# Side-chain swaps in a minibinder against a rubrerythrin domain

A surface that mixes exposed nonpolar side chains with acidic ones poses a chemical problem: a binder must cover the former without stranding the latter away from water. The target here, a rubrerythrin diiron-binding domain-containing protein from an Acidobacteriota bacterium, presents such a surface to a 69-residue minibinder. All structures and binding effects are computed, not measured.

Target sequence: MKRHFSSLTGPEALRIAIAIEDRNADTYRQLADLFSHFCPESPTLASTFSELSSTERQHSIALSTRYLERYGTVNAGIAEEDIRDFIEVPRFEVADIVAAIETGSPGSARRIALEIAAAAERSALHYYERLAVVALDPQMKSLYQEFASFEQEHTDWLETELASKYPDLTSPGVPVAKSTTGHD

Starting binder: MNEELARFVRLAGFDPDYVEENIPPEEIEKLERFVELFKRKHRESGGESEEEDDSRLARILRWLLRLLL

This is the structural model for those sequences.
Amino acid sequence: MKRHFSSLTGPEALRIAIAIEDRNADTYRQLADLFSHFCPESPTLASTFSELSSTERQHSIALSTRYLERYGTVNAGIAEEDIRDFIEVPRFEVADIVAAIETGSPGSARRIALEIAAAAERSALHYYERLAVVALDPQMKSLYQEFASFEQEHTDWLETELASKYPDLTSPGVPVAKSTTGHD
Amino acid sequence: MNEELARFVRLAGFDPDYVEENIPPEEIEKLERFVELFKRKHRESGGESEEEDDSRLARILRWLLRLLL
Repeated sequence: MKRHFSSLTGPEALRIAIAIEDRNADTYRQLADLFSHFCPESPTLASTFSELSSTERQHSIALSTRYLERYGTVNAGIAEEDIRDFIEVPRFEVADIVAAIETGSPGSARRIALEIAAAAERSALHYYERLAVVALDPQMKSLYQEFASFEQEHTDWLETELASKYPDLTSPGVPVAKSTTGHD
Repeated sequence: MNEELARFVRLAGFDPDYVEENIPPEEIEKLERFVELFKRKHRESGGESEEEDDSRLARILRWLLRLLL
């Protein structure tokens, strides 16, 4: 079921934003834990994802605080499936992560993690940009513009990192397939 | 699915039967391999207790299952 963006109430829109930030924070936490476990001798990427996770958690707290200030305890009535109408869930193959780990190829595992992160940040960016366009309350519009700016910074960094370190694979929207071609 | 993956699927908060019905068999096999690799790396490295590693593995598996389901 897909709802048009203009049908979202203020509480619904902000509740979805909180859920997006929580989902991103969890994603980055799990990526950090993955690299901490498998690549303890190379801690930089794990600490980068840990920092991103902390930032997204701070975003969730800020948005939750604004929800309480603006709407109190009003239940927005949003189900988790509604989030999927507004975020693209990144597609990746568990096999690619497993294969990279088994071959001792931290570069391939790192690339997959950065692609997951870039897709998540791009989805959040698009969500906030659209909310900023349709929001009628100037304070809410300003909030969504501010958060779009945060997600733009993260997206820019991740896409630059991918382009500079993995130039043959700069098409983030391309599915990771079970082809015989190997790396894209 | 093998019994070890089923254990971690339960620790992650999912019903193994539901997971097997809703995720292709080849993806189940990949998850089984991931659990094996994770546990093998723990044995090689030492460091954290088995309980802490099990909890971390369950959290990562929960995240992977949410992406696949």

Each candidate is built from, and compared with, the best design so far, called the parent sequence. Residues belong to the binder unless marked as the target's.

## Helix 4 at target D33 and V94

The first candidate combines E52V and R56K in helix 4. E52 has no lasting contact with the target, while R56 rests against target D33. Benchmarked against the parent sequence, the variant ranks higher for predicted binding, and both swaps are kept. V52 makes no stable contact either, K56 still lies against target D33, and L67 loses its contact with target F92. These contacts do not explain the gain.

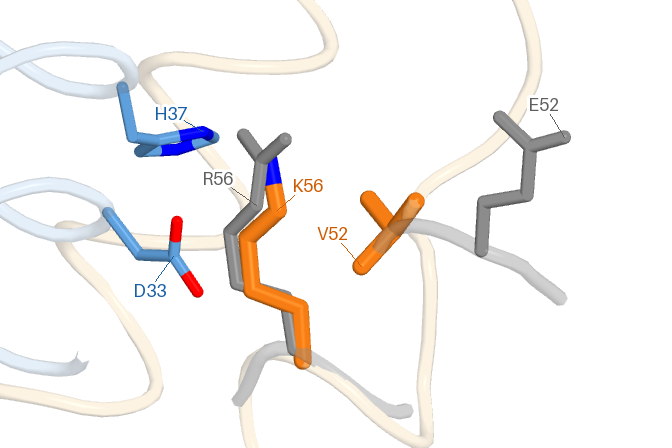
R56K and E52V with target D33 and H37; close-ups show old side chains in gray, new ones in orange and target residues in blue. Each close-up shows one of several predicted models, with close polar atoms joined by dashes; a bond that most other predictions lack is treated as absent in the text.

L64F and L68M replace two helix 4 leucines that both lean on target V94. They yield a binder predicted to grip more firmly, and it becomes the parent sequence. F64 and M68 retain the contact, and L67 now joins them. Fuller nonpolar cover of target V94 may be the reason, although neither swap can be credited alone.

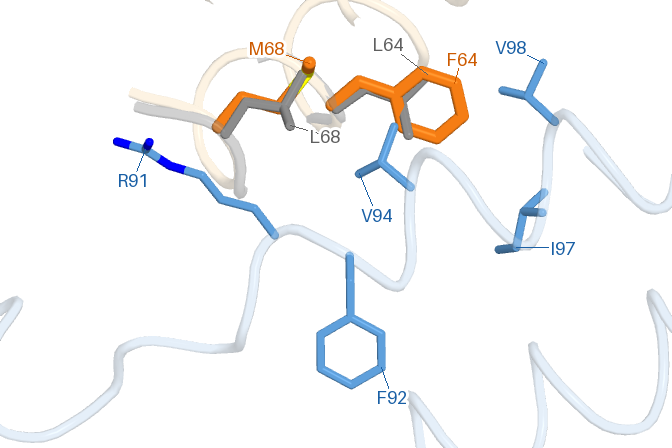
L64F and L68M with target F92, V94, I97 and V98.

## Both helices along target Q30 to F38

Consider F34R, F38E and D53N. In helix 3, F34 nestles against target L34, F38, V98 and I101, while F38 contacts target H37 and F38 and forms a backbone hydrogen bond to that histidine. D53, in helix 4, only grazes target H37. Predicted affinity is sharply lowered, and the swaps are dropped. No reliable binding pose emerges, probably because two charges replace aromatic rings on a largely nonpolar patch, where shedding their water is costly.

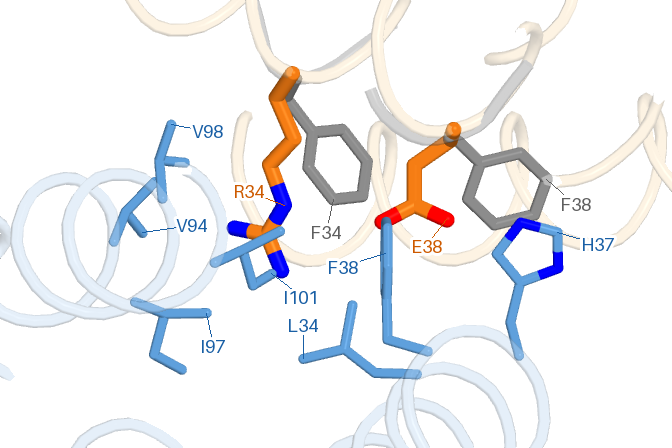
F34R and F38E with target L34, H37, F38 and V98, in superimposed models.

The next candidate pairs I60A with L67F in helix 4, where I60 lies against target D33 and L34, and L67 against target V94. Its computed affinity is far lower than that of the parent sequence, which stays. The model cannot place this binder with confidence. Alanine may leave a gap over target L34, or phenylalanine may crowd its neighbors.

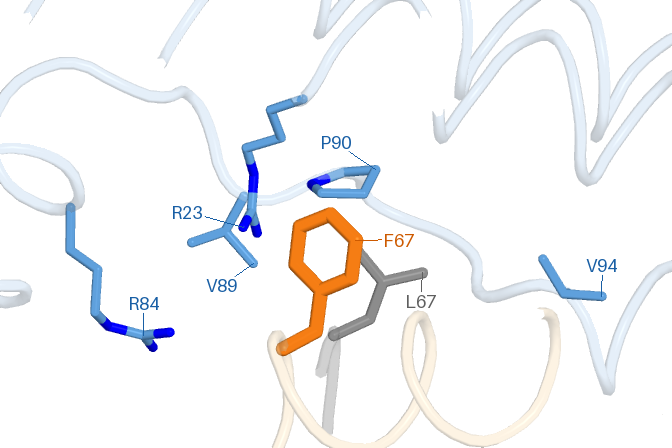
L67F with target R23, R84, V89, P90 and V94.

K30V and H42A in helix 3 come together with R59G in helix 4. K30 just reaches target V98 and E102, H42 brushes target H37, and R59 forms a salt bridge with target D33. The variant ranks above the parent sequence for predicted binding, and all three swaps carry forward. V30 settles against target V94, A95 and V98, while A42 and G59 only skim target H37 and Q30, respectively. The bridge to target D33 is gone, but I60 gains a backbone hydrogen bond to target Q30, and R62 pairs with target D26. Valine plausibly suits its nonpolar surroundings better than lysine, though the new polar contacts may also contribute.

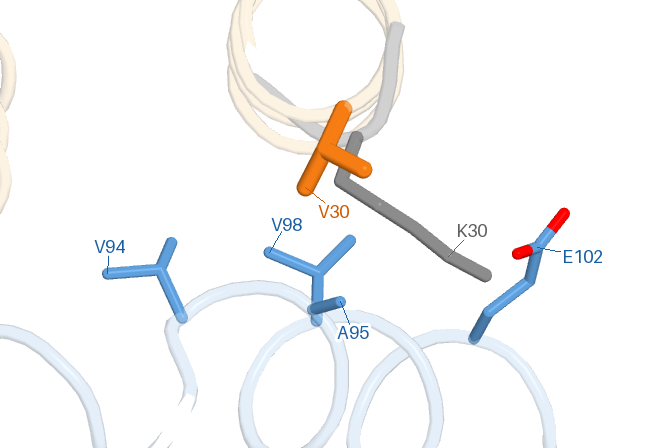
K30V with target V94, A95, V98 and E102.

Another candidate carries K41R, I60T and L69I. K41, in helix 3, lies along target H37 and F38. I60 contacts target Q30, D33 and L34, and the terminal L69 has no steady partner. The resulting binder is expected to grip less firmly and is set aside. R41 adds a hydrogen bond to the backbone of target H37 and reaches target P40, while I69 remains unengaged. T60 gains a hydrogen bond to target Q30 but loses contact with target D33. A smaller, more polar residue at 60 may cover this surface less well.

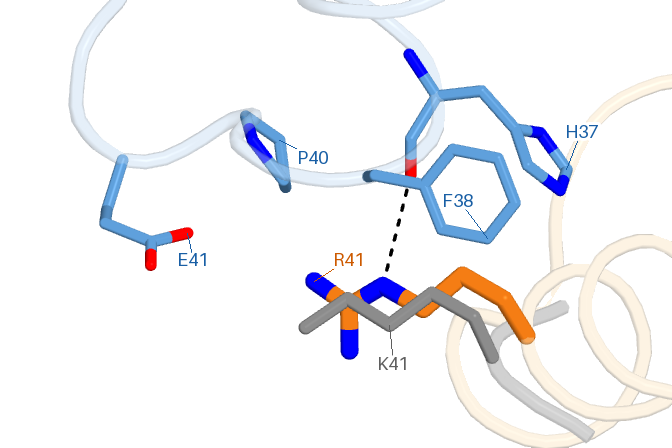
K41R with target H37, F38, P40 and E41.

## Helix 3 and its neighbors around target H37 and F38

Now take L37E, F38L and A42H, all in helix 3. L37 sits against target F38 and E102, F38 against target H37 and F38, and A42 at the fringe of target H37. Modelled affinity falls steeply, so the parent sequence stands. Neither E37 nor H42 holds a contact, and L38 keeps its packing partners but loses the backbone hydrogen bond. V30 also parts from target V94, and K41 from target H37. Glutamate is probably ill suited to a spot between an aromatic ring and another acid, and losing the ring at 38 may compound this.

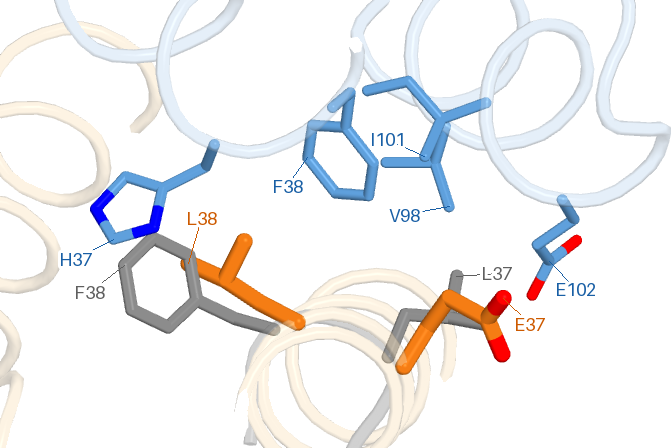
F38L and L37E with target H37, F38, V98, I101 and E102.

E27R and F38Y alter two helix 3 residues, one near the like charge of target E93 and the other against target H37 and F38. Predicted affinity is similar to that of the parent sequence, and neither swap is adopted. R27 forms a salt bridge with target E93, and Y38 preserves the phenylalanine's contacts. Tyrosine appears to be tolerated, while the bridge may add little because water competes for charges at the interface edge.

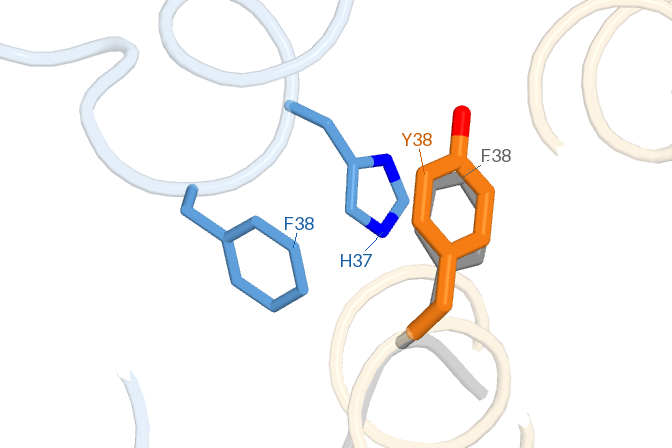
F38Y with target H37 and F38.

F38L and F64I remove a ring from each helix: F38 meets target H37 and F38, and F64 meets target V94 and I97. The candidate ranks far below the parent sequence for predicted binding and is discarded. No dependable pose is found. Both replacements are nonpolar, so shape is the likelier issue. Leucine lacks a flat face to offer the target's rings, and beta-branched isoleucine may fit poorly at 64.

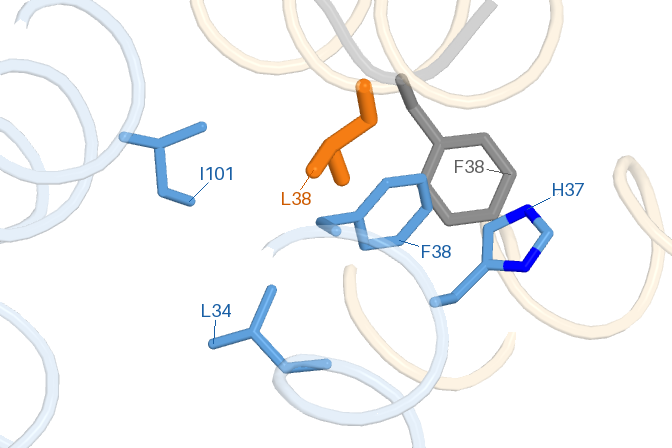
F38L with target L34, H37, F38 and I101.

L37F, F38Y and F64N change the residues that cover, respectively, target F38 and E102, target H37 and F38, and target V94 and I97. They give a binder predicted to hold far less firmly, and none is retained. It docks differently, with F37 on target T65, L68 and E69, Y38 on target L68 and T73, and N64 on target R57 and I61. Since tyrosine at 38 was tolerated earlier, added bulk at 37 or polarity at 64 more likely disrupts the original fit.

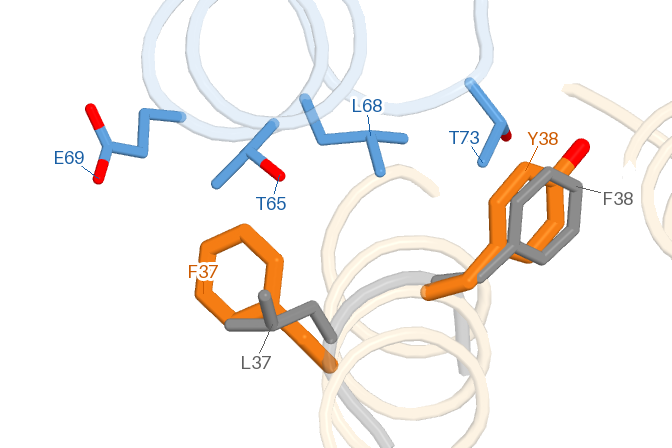
L37F and F38Y with target T65, L68, E69 and T73, in superimposed models.

Consider next F34Q, F38Y and A42S in helix 3. F34 contacts target L34, F38 and V98, F38 contacts target H37 and F38, and A42 scarcely reaches target H37. Predicted affinity drops far below that of the parent sequence, which is kept. The binder's placement is uncertain. F34Q is the main suspect, because it puts a polar amide among nonpolar side chains, whereas position 42 is peripheral.

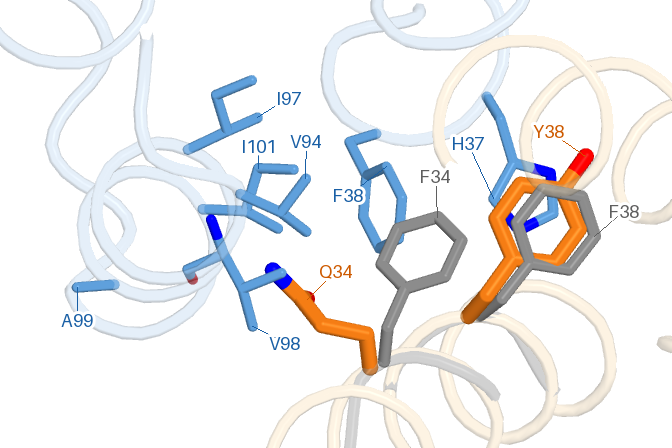
F34Q and F38Y with target H37, F38, V98 and I101, in superimposed models.

In the candidate with E29R and K41R, one helix 3 swap replaces a residue without a regular target contact, and the other replaces the lysine along target H37 and F38. Computed affinity is about the same, and the parent sequence is unchanged. R29 finds no partner, while R41 again bonds to the backbone of target H37 and reaches target P40. K41R thus looks neutral, which points toward I60T as the cause of the earlier loss, though L69I is not excluded.

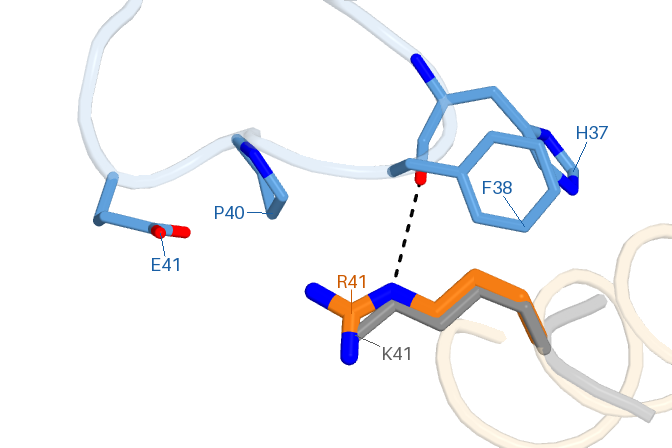
K41R with target H37, F38, P40 and E41.

F34Y and F38H exchange the rings that together cover target L34, H37, F38 and V98. Against the parent sequence, the variant ranks much lower for predicted binding and is not pursued. It has no well-defined pose. Aromaticity alone seems insufficient: the hydroxyl at 34 may be buried without a partner, and histidine at 38 is smaller and more polar than phenylalanine.

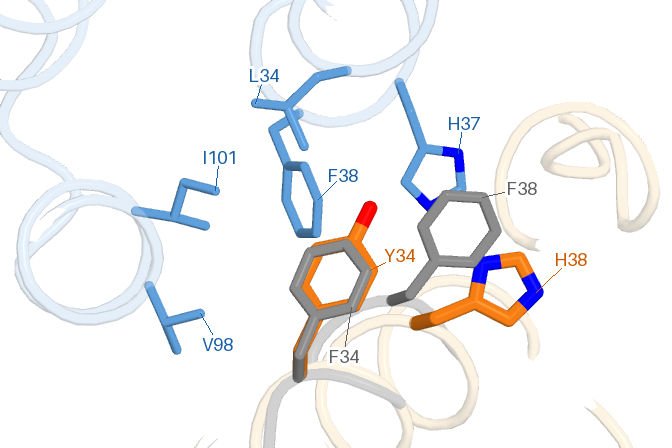
F34Y and F38H with target L34, H37, F38, V98 and I101, in superimposed models.

## Contacts at target E102, I97 and D26

L37M replaces the helix 3 leucine on target F38 and E102, and D53Q replaces a helix 4 residue that grazes target H37. The binder is predicted to grip about as firmly, so the parent sequence remains. M37 keeps both contacts and adds target V98 and I101, Q53 stays marginal, and V30 loses target V94. Flexible, nonpolar methionine apparently fits, its extra reach perhaps offset by the loss at V30.

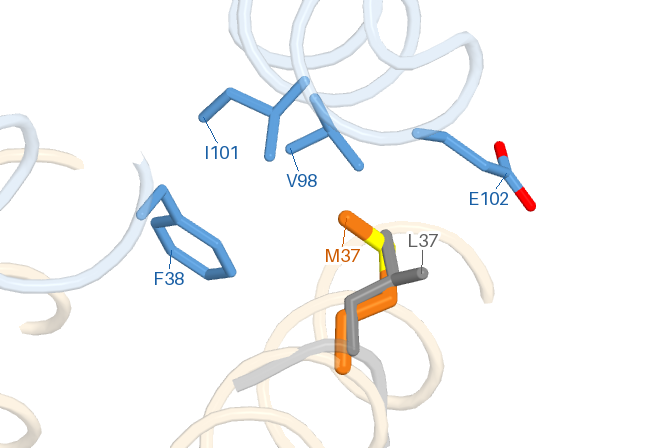
L37M with target F38, V98, I101 and E102.

Take F64L and R66A in helix 4, where F64 covers target V94 and I97, and R66 forms a salt bridge with target D26. Predicted affinity is neither raised nor lowered to any clear degree, and the swaps are not kept. L64 touches only target V94, and A66 has no persistent contact. The bridge may be dispensable because R62 also pairs with target D26. Leucine seems adequate at 64, hinting that L68M contributed to the earlier gain.

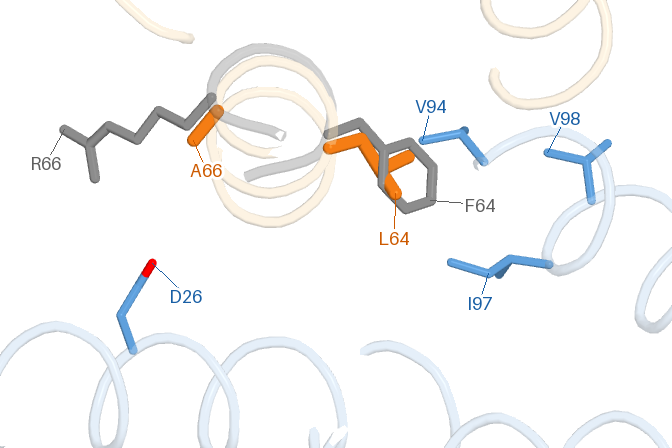
F64L and R66A with target D26, V94, I97 and V98.

## What the target wants from a binder

The best design carries K30V, H42A, E52V, R56K, R59G, L64F and L68M. It ranks far above the starting binder for predicted binding, and its interface is modelled with confidence.

Best design: MNEELARFVRLAGFDPDYVEENIPPEEIEVLERFVELFKRKARESGGESEEVDDSKLAGILRWFLRLML

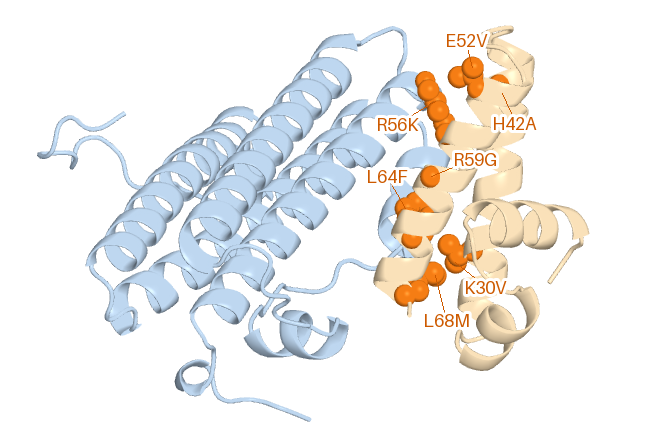
The whole complex, with the target in pale blue, the binder in pale orange and side chains that differ from the start as orange spheres.

The predictions favor continuous nonpolar cover from helices 3 and 4, although grouped swaps make each positional preference an inference. Around target L34, H37, F38 and V98, they favor phenylalanine at 34, leucine or methionine at 37, phenylalanine or tyrosine at 38, and isoleucine at 60. Around target V94, they favor valine at 30, phenylalanine or leucine at 64, leucine at 67 and methionine at 68. W63, never varied, contacts target T27, Q30, L31 and I116.

Peripheral polar contacts appear to matter less, since adding a salt bridge at 27, adding a hydrogen bond at 41 or removing a bridge at 66 leaves predicted binding similar. The changes to avoid are charged or polar groups at 34, 37 and 64, loss of the six-membered ring at 38, and a smaller side chain at 60.